# Design review: a nanobody against an Aha1-like domain

The starting design was a 119-residue nanobody directed at the Activator of Hsp90 ATPase homologue 1/2-like C-terminal domain-containing protein from Flavobacteriales.

Starting design: QVQLQESGGGLVQAGGSLRLSCAASGSIVSSYRMGWYRQAPGKLRELVAAIFSSGSTVYADSVKGRFTISRDNAKNTVYLQMNSLKAEDTAVYYCNARLQLGFRAIDYWGQGTQVTVSS

Target: MKTRNLIQELYFNVDPYVFYTALLTKKEHELFTGSEANISDALNTEFSAYSNYIKGRNVLLDPGKLIVQEWRAVEEHWPDYHYSTVQFKLKKLDNGTHLTFIHKGIPELYFESISNGWNDYYWEPLKKYFNRLAAQ

This is the structural model for those sequences.
Amino acid sequence: MKTRNLIQELYFNVDPYVFYTALLTKKEHELFTGSEANISDALNTEFSAYSNYIKGRNVLLDPGKLIVQEWRAVEEHWPDYHYSTVQFKLKKLDNGTHLTFIHKGIPELYFESISNGWNDYYWEPLKKYFNRLAAQ
Amino acid sequence: QVQLQESGGGLVQAGGSLRLSCAASGSIVSSYRMGWYRQAPGKLRELVAAIFSSGSTVYADSVKGRFTISRDNAKNTVYLQMNSLKAEDTAVYYCNARLQLGFRAIDYWGQGTQVTVSS
């Protein structure tokens, strides 16, 4: 199966620990996505997001610095044996977070939809969520 | 062809309570994400509360501890119990049903019911 890799650089106007916690806290994840998630900050724990459309496992966690996950979408032509890998590398920059996001092993058939999906269903929702937190 | 009908809105004094109901056409309340949104004049529509098909719930910080979302699957109805109401809760309240299709979702909306909180 042919796969492709994605690398994105982003900035968020919150401390890296705030970003880290939003991704790995069930209720925060559900607030920014609007969809059910079963996720925690426990190592080697399976997770789901977007009402079981996304499934994975936390592989490596360094609070406020690094999240590494095995990751897949539930799609007809995504083989059951295949997990891609995502890395969220976080560094403090000014008063916010510089994210280096790396997604390796995306099945080529789904690359464009997954690539656009990170922006539409994670980065933009997270920015809106963090803006709401700041206004409190 | 999901149709949603809200009821229970009205005028209430600050500190009072109201219970909103949303009746759905069809047996969807147990399988769809059901939610309540609100929109005040000059503001964007915002999520107030949602109940997922699993029964898990989420609340906006502004209403946490005061509002409770619940459902009755047999009656295909979702409720919003609103206690300790404040003037800032004044808005049109909308029932929402969401069907998740991958990342995309199909949202169905009711026509809304007015809640007005007077001091």

Numbering is sequential along each chain and follows no antibody scheme. All structures and binding outcomes here were computational estimates, with nothing measured experimentally.

The binder's CDR2 lay against a target helix and the loop after it. F52 rested on target E30, S35 and E36, and V58 on target E30 and L31, while S54 hydrogen-bonded to target E36, and S56 and T57 to target K27. In CDR1, R33 bonded to the backbone of target G34. In CDR3, Q100 bonded to target S35 and leaned on Y50 and S51, and F103 nestled among target Y50, Y53, I54, W71, G117 and Y121.

## 1. F103→I

The CDR3 swap F103→I was inferior to the starting design by the score. The phenyl ring had occupied a largely aromatic target pocket, and with isoleucine the binder could not be placed reliably. A shorter, branched side chain probably filled that space poorly.

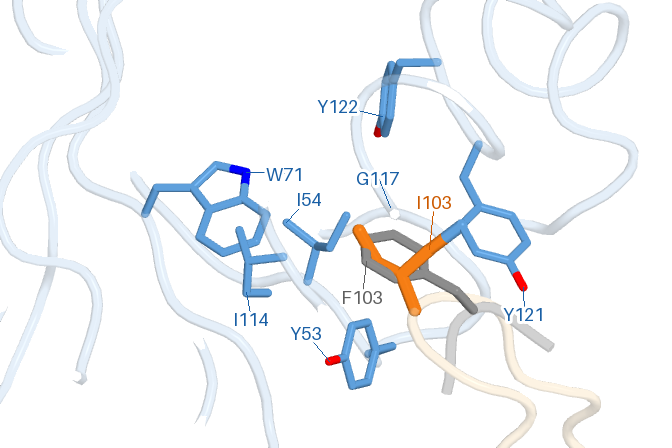
Binder F103→I with target Y53, W71 and Y121, showing the old side chain in gray, the new one in orange and target residues in blue. Here and below, any dashes link polar atoms that lie close in one sampled model; the text goes by what most predictions agree on, which may be fewer bonds.

## 2. A105→M

With A105→M, also in CDR3, the variant scored as inferior to the start. Alanine had made no lasting target contact, and methionine left the binding mode uncertain, so the contacts offered no explanation.

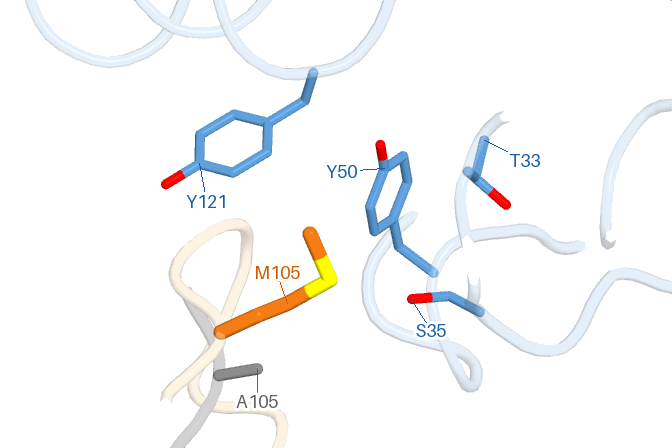
Binder A105→M beside target T33, S35, Y50 and Y121.

## 3. G102→L

G102→L gave a score inferior to the starting design's. This CDR3 glycine had only grazed target Y50 and Y53, and the leucine variant had no dependable placement. The loop may have needed glycine's small size or backbone freedom.

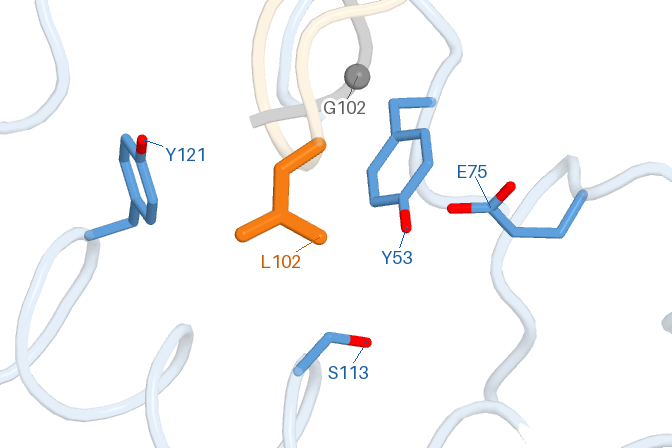
Binder G102→L with target Y53, E75, S113 and Y121.

## 4. R98→Q/G102→R/F103→W

The CDR3 combination R98→Q/G102→R/F103→W was inferior by the score. It removed a charge lying lightly against target T33 and G34, replaced the flexible glycine and enlarged the ring in the aromatic pocket. No convincing complex emerged, and no single swap could be blamed.

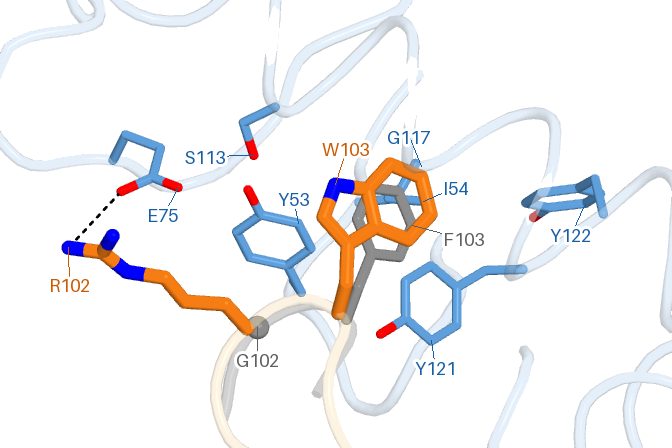
Binder G102→R/F103→W near target Y53, E75, S113 and Y121.

## 5. G102→N

By the score, G102→N was inferior to the start. Glycine's faint contact with target Y50 and Y53 gave way to an unresolved pose. Since both a polar and a hydrophobic replacement had lost, the trouble probably lay in having a side chain here at all.

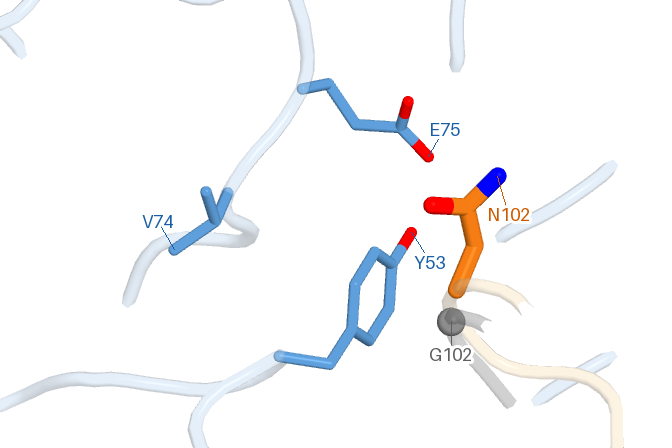
Binder G102→N beside target Y53, V74 and E75.

## 6. S56→R/Q100→Y/G102→F

S56→R/Q100→Y/G102→F proved inferior in score, and the start remained the working design. Binder S56 and Q100 had hydrogen-bonded to target K27 and S35, respectively. With bulkier residues at all three sites, the model settled on no clear arrangement, although losing the glycine might alone have been enough.

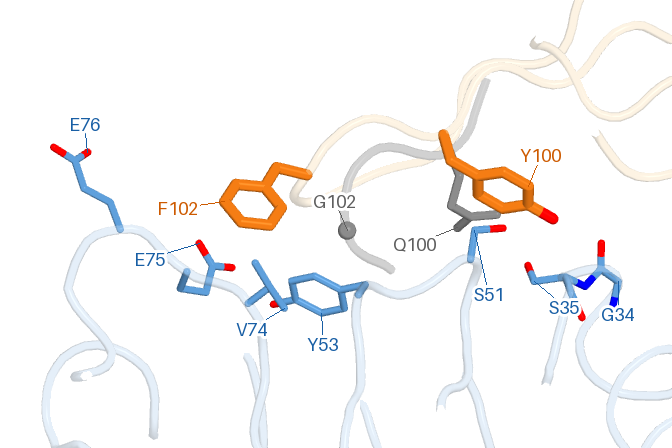
Binder Q100→Y/G102→F, laid onto the earlier design's pose, with target S35, S51, Y53 and E75.

## 7. R33→E/F103→M/A105→M

R33→E/F103→M/A105→M was far superior by the score and became the working design. The binder shifted on the target. M103 touched target Y53 and S113, covering less of the pocket than phenylalanine had, while M105 lay against target Y50 and Y121 and hydrogen-bonded through its backbone to Y121. The flexible methionines seemed to share the aromatic surface between them.

Binder position 33 traded its bond to the target G34 backbone for one to S51, despite the like charge of nearby target E36. Binder E46, L47 and V58 gained contacts with target R132, L31 and K27, respectively, while Q100 let go of target S35 and S51. A105→M had lost on its own, so the gain belonged to the combination, with each swap's share unknown.

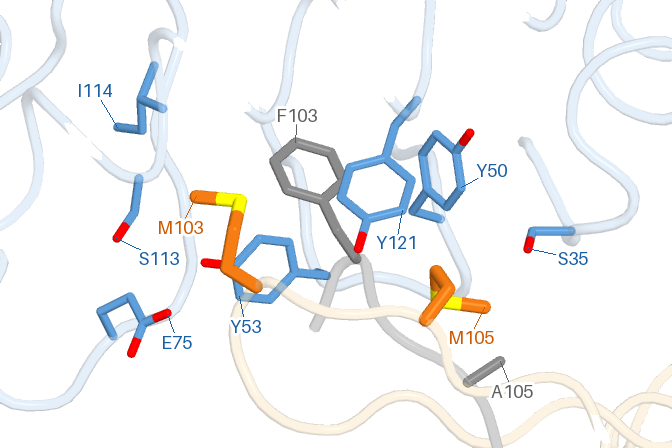
Binder F103→M/A105→M with target Y50, Y53, S113 and Y121.

## 8. S31→D

Adding S31→D in CDR1 produced a superior score, and the swap was carried forward. Neither residue made a steady target contact. Elsewhere, binder L44 met target K128, and binder E33 lost its bond to target S51. An indirect electrostatic effect was possible, but the contacts did not account for the gain.

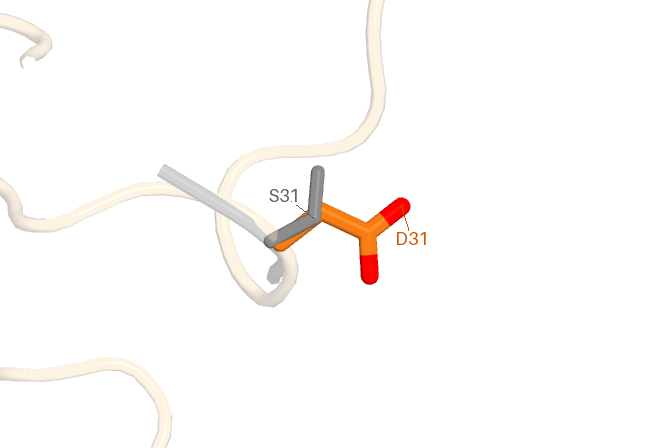
Binder S31→D, with no target residue close enough to be drawn.

## 9. F52→M/S56→R/R98→T

The variant F52→M/S56→R/R98→T scored as far inferior to the working design. Binder F52 had covered target E30, S35 and E36, and S56 had brushed target K26 and E36. R98 had by now formed hydrogen bonds to target S35 and the T33 backbone. The variant had no trustworthy pose, plausibly because two supports on the same target loop went at once.

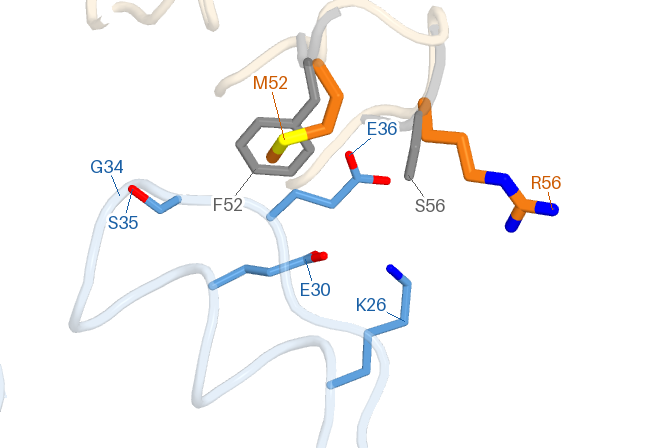
Binder F52→M/S56→R, laid onto the earlier design's pose, with target K26, E30, S35 and E36.

## 10. R98→T

Taken alone, R98→T was inferior by the score. Arginine's bonds to target T33 and S35 disappeared, and the binder adopted a different pose in which T98 hydrogen-bonded to target K104. A short, neutral side chain apparently could not hold the binder against the original loop.

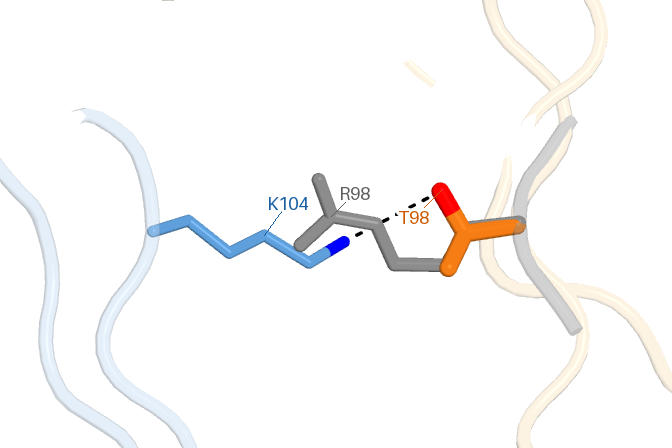
Binder R98→T with target K104, the old binder laid onto the new pose.

## 11. S56→N

S56→N in CDR2 left the score essentially level and was not kept. Serine had skimmed target K26 and E36, whereas asparagine hydrogen-bonded to E36. Such a bond at the rim of an interface may do little more than replace one to water.

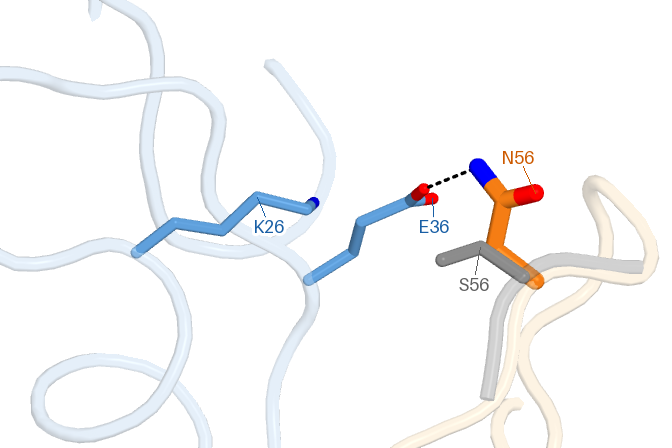
Binder S56→N beside target K26 and E36.

## 12. E33→T/F52→H/Y59→D

E33→T/F52→H/Y59→D came out far inferior by the score. Binder E33 had bonded to target S35 and the E36 backbone, F52 had rested on the same stretch, and Y59 had lightly touched target K27 and L31. The variant could not be positioned with confidence. Shorter reach at 33 and a more polar ring at 52 may have loosened the hold on the loop, though neither was tested alone.

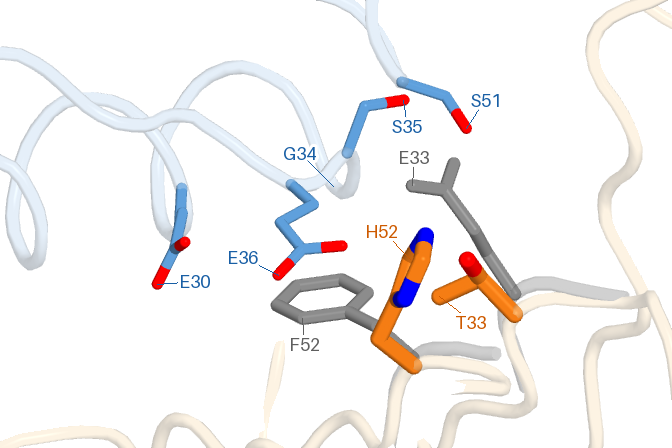
Binder E33→T/F52→H, laid onto the earlier design's pose, with target E30, S35, E36 and S51.

## 13. M103→W

With M103→W, the score was inferior to the working design's. Methionine had contacted target Y53 and S113. Tryptophan kept both, hydrogen-bonded with them, and also reached target I54, W71, I114, G117, Y121 and Y122. However, binder E33 lost its hold on target S35 and E36, suggesting that filling the pocket came at the expense of the polar loop.

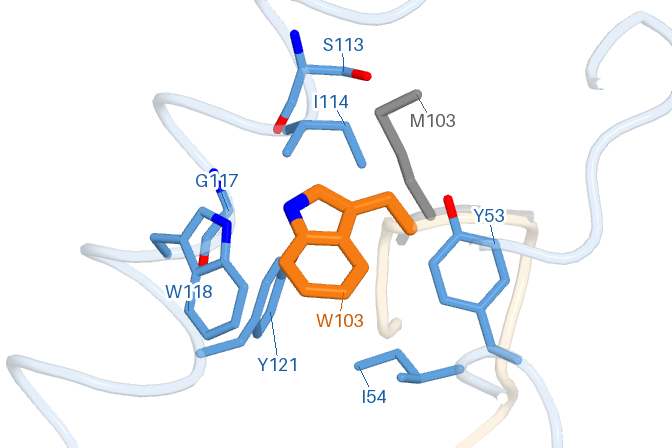
Binder M103→W among target Y53, I54, S113, I114 and Y121.

## 14. S56→R

S56→R by itself scored about the same as the working design, which stayed unchanged. Arginine replaced serine's faint contacts with salt bridges to target E30 and E36. It also sat near the positive target K26, and binder L44 parted from target K128, so gains and costs may have cancelled.

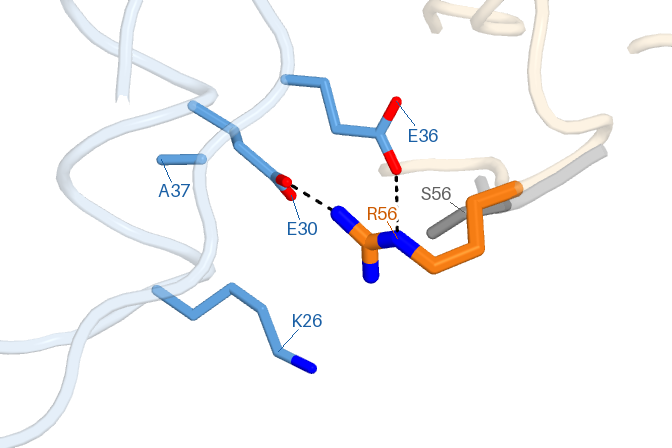
Binder S56→R with target K26, E30 and E36.

## 15. R98→L/G102→Y/M105→Y

By the score, R98→L/G102→Y/M105→Y was far inferior. Leucine could not reproduce arginine's bonds to target T33 and S35. Tyrosines replaced both the glycine near target Y53 and E75 and the methionine on target Y50 and Y121. No reliable complex was predicted, and any of these CDR3 swaps could have contributed.

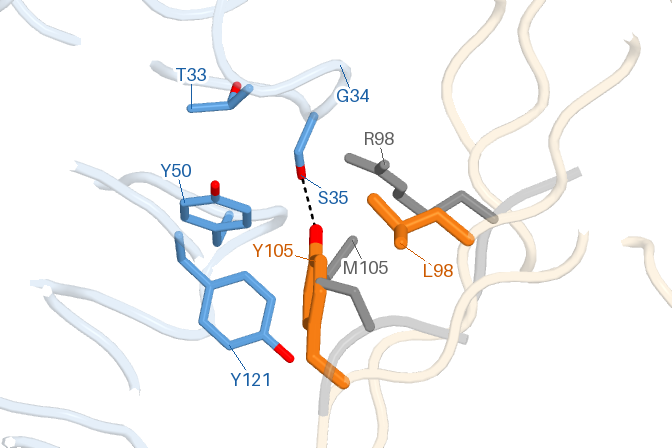
Binder R98→L/M105→Y near target T33, S35, Y50 and Y121.

## 16. R98→K

R98→K was superior by the score and entered the working design. Lysine gave up the hydrogen bonds to target T33 and S35 and settled against G34, while binder L44 moved from target K128 to R132. Set beside the threonine result, this suggested that length and positive charge mattered more than those particular bonds.

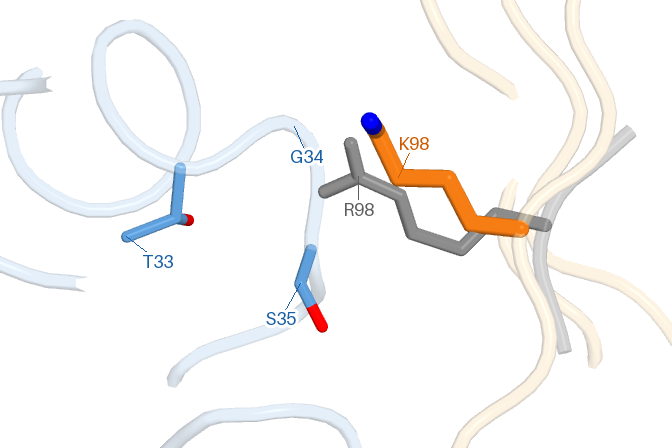
Binder R98→K beside target T33, G34 and S35.

## 17. E33→S/Y59→F/G102→R

The combination E33→S/Y59→F/G102→R returned an inferior score. S33 lacked glutamate's contacts with target S35 and E36, and F59 touched target K27 and L31 as faintly as tyrosine had. R102 formed a salt bridge with target E75, but binder M103 lost its backbone bond to that residue. The new ion pair apparently did not repay these losses.

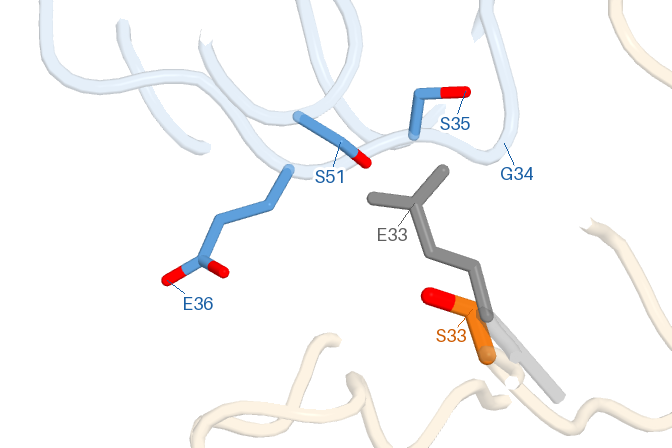
Binder E33→S with target G34, S35, E36 and S51.

## 18. R104→K

The binder's CDR3 swap R104→K made no appreciable difference to the score and was not adopted. Both residues only brushed target Y121, consistent with a peripheral site that accepted either positive side chain.

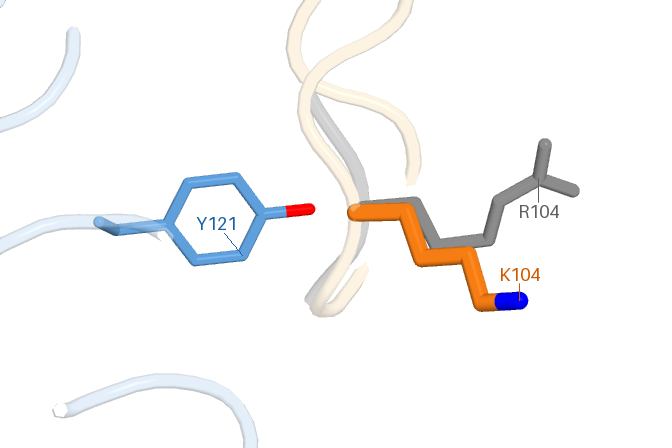
Binder R104→K beside target Y121.

## The final design and what the target wants

The best design was variant 16, which carried S31→D/R33→E/R98→K/F103→M/A105→M. It was far superior to the start by the score, and its interface was predicted with confidence.

Final design: QVQLQESGGGLVQAGGSLRLSCAASGSIVSDYEMGWYRQAPGKLRELVAAIFSSGSTVYADSVKGRFTISRDNAKNTVYLQMNSLKAEDTAVYYCNAKLQLGMRMIDYWGQGTQVTVSS

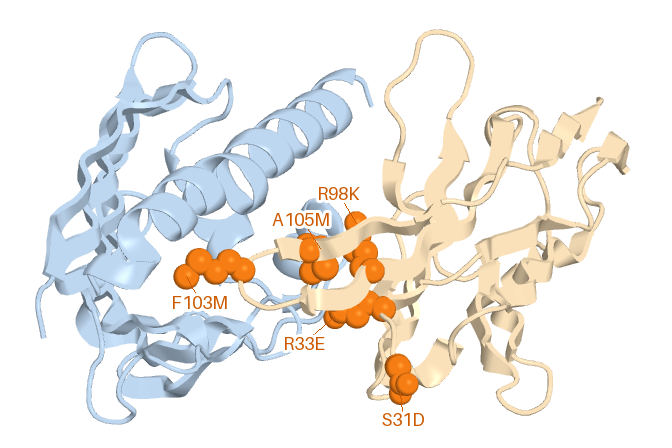
The whole final complex, with the target in pale blue, the binder in pale orange and side chains that differ from the start as orange spheres.

The predictions favored a binder that held two target patches together. On the stretch from target E30 to E36, they favored binder E33 bonding to S35 and the E36 backbone, an aromatic F52 lying across the surface, and a small polar S54 bonding to E36. Binder position 98 suited a long, positive side chain, with lysine preferred to arginine. The evidence for E33 and F52 came only from combined swaps, and S54 was never varied.

On the aromatic patch of target Y50, Y53 and Y121, the predictions favored flexible hydrophobic methionines at binder 103 and 105, in company with E33. Binder Q100 also rested on target Y53, and glycine was preferred at 102, where every variant with a replacement lost.

Around these patches, binder L47 and V58 covered target L31, D61 formed a salt bridge with target K27, and L44 and R45 met target R132, though none was tested by a swap. Aspartate was favored at binder 31 without steady contact, while the single swaps at 56 and 104 changed little.

The predictions argued against a side chain at binder 102, a short neutral residue at 98, isoleucine or tryptophan at 103 in the backgrounds tried, and replacing several loop-facing residues at once. Extra packing or a new salt bridge did not improve predicted binding in variants that gave up the hold on target S35 and E36.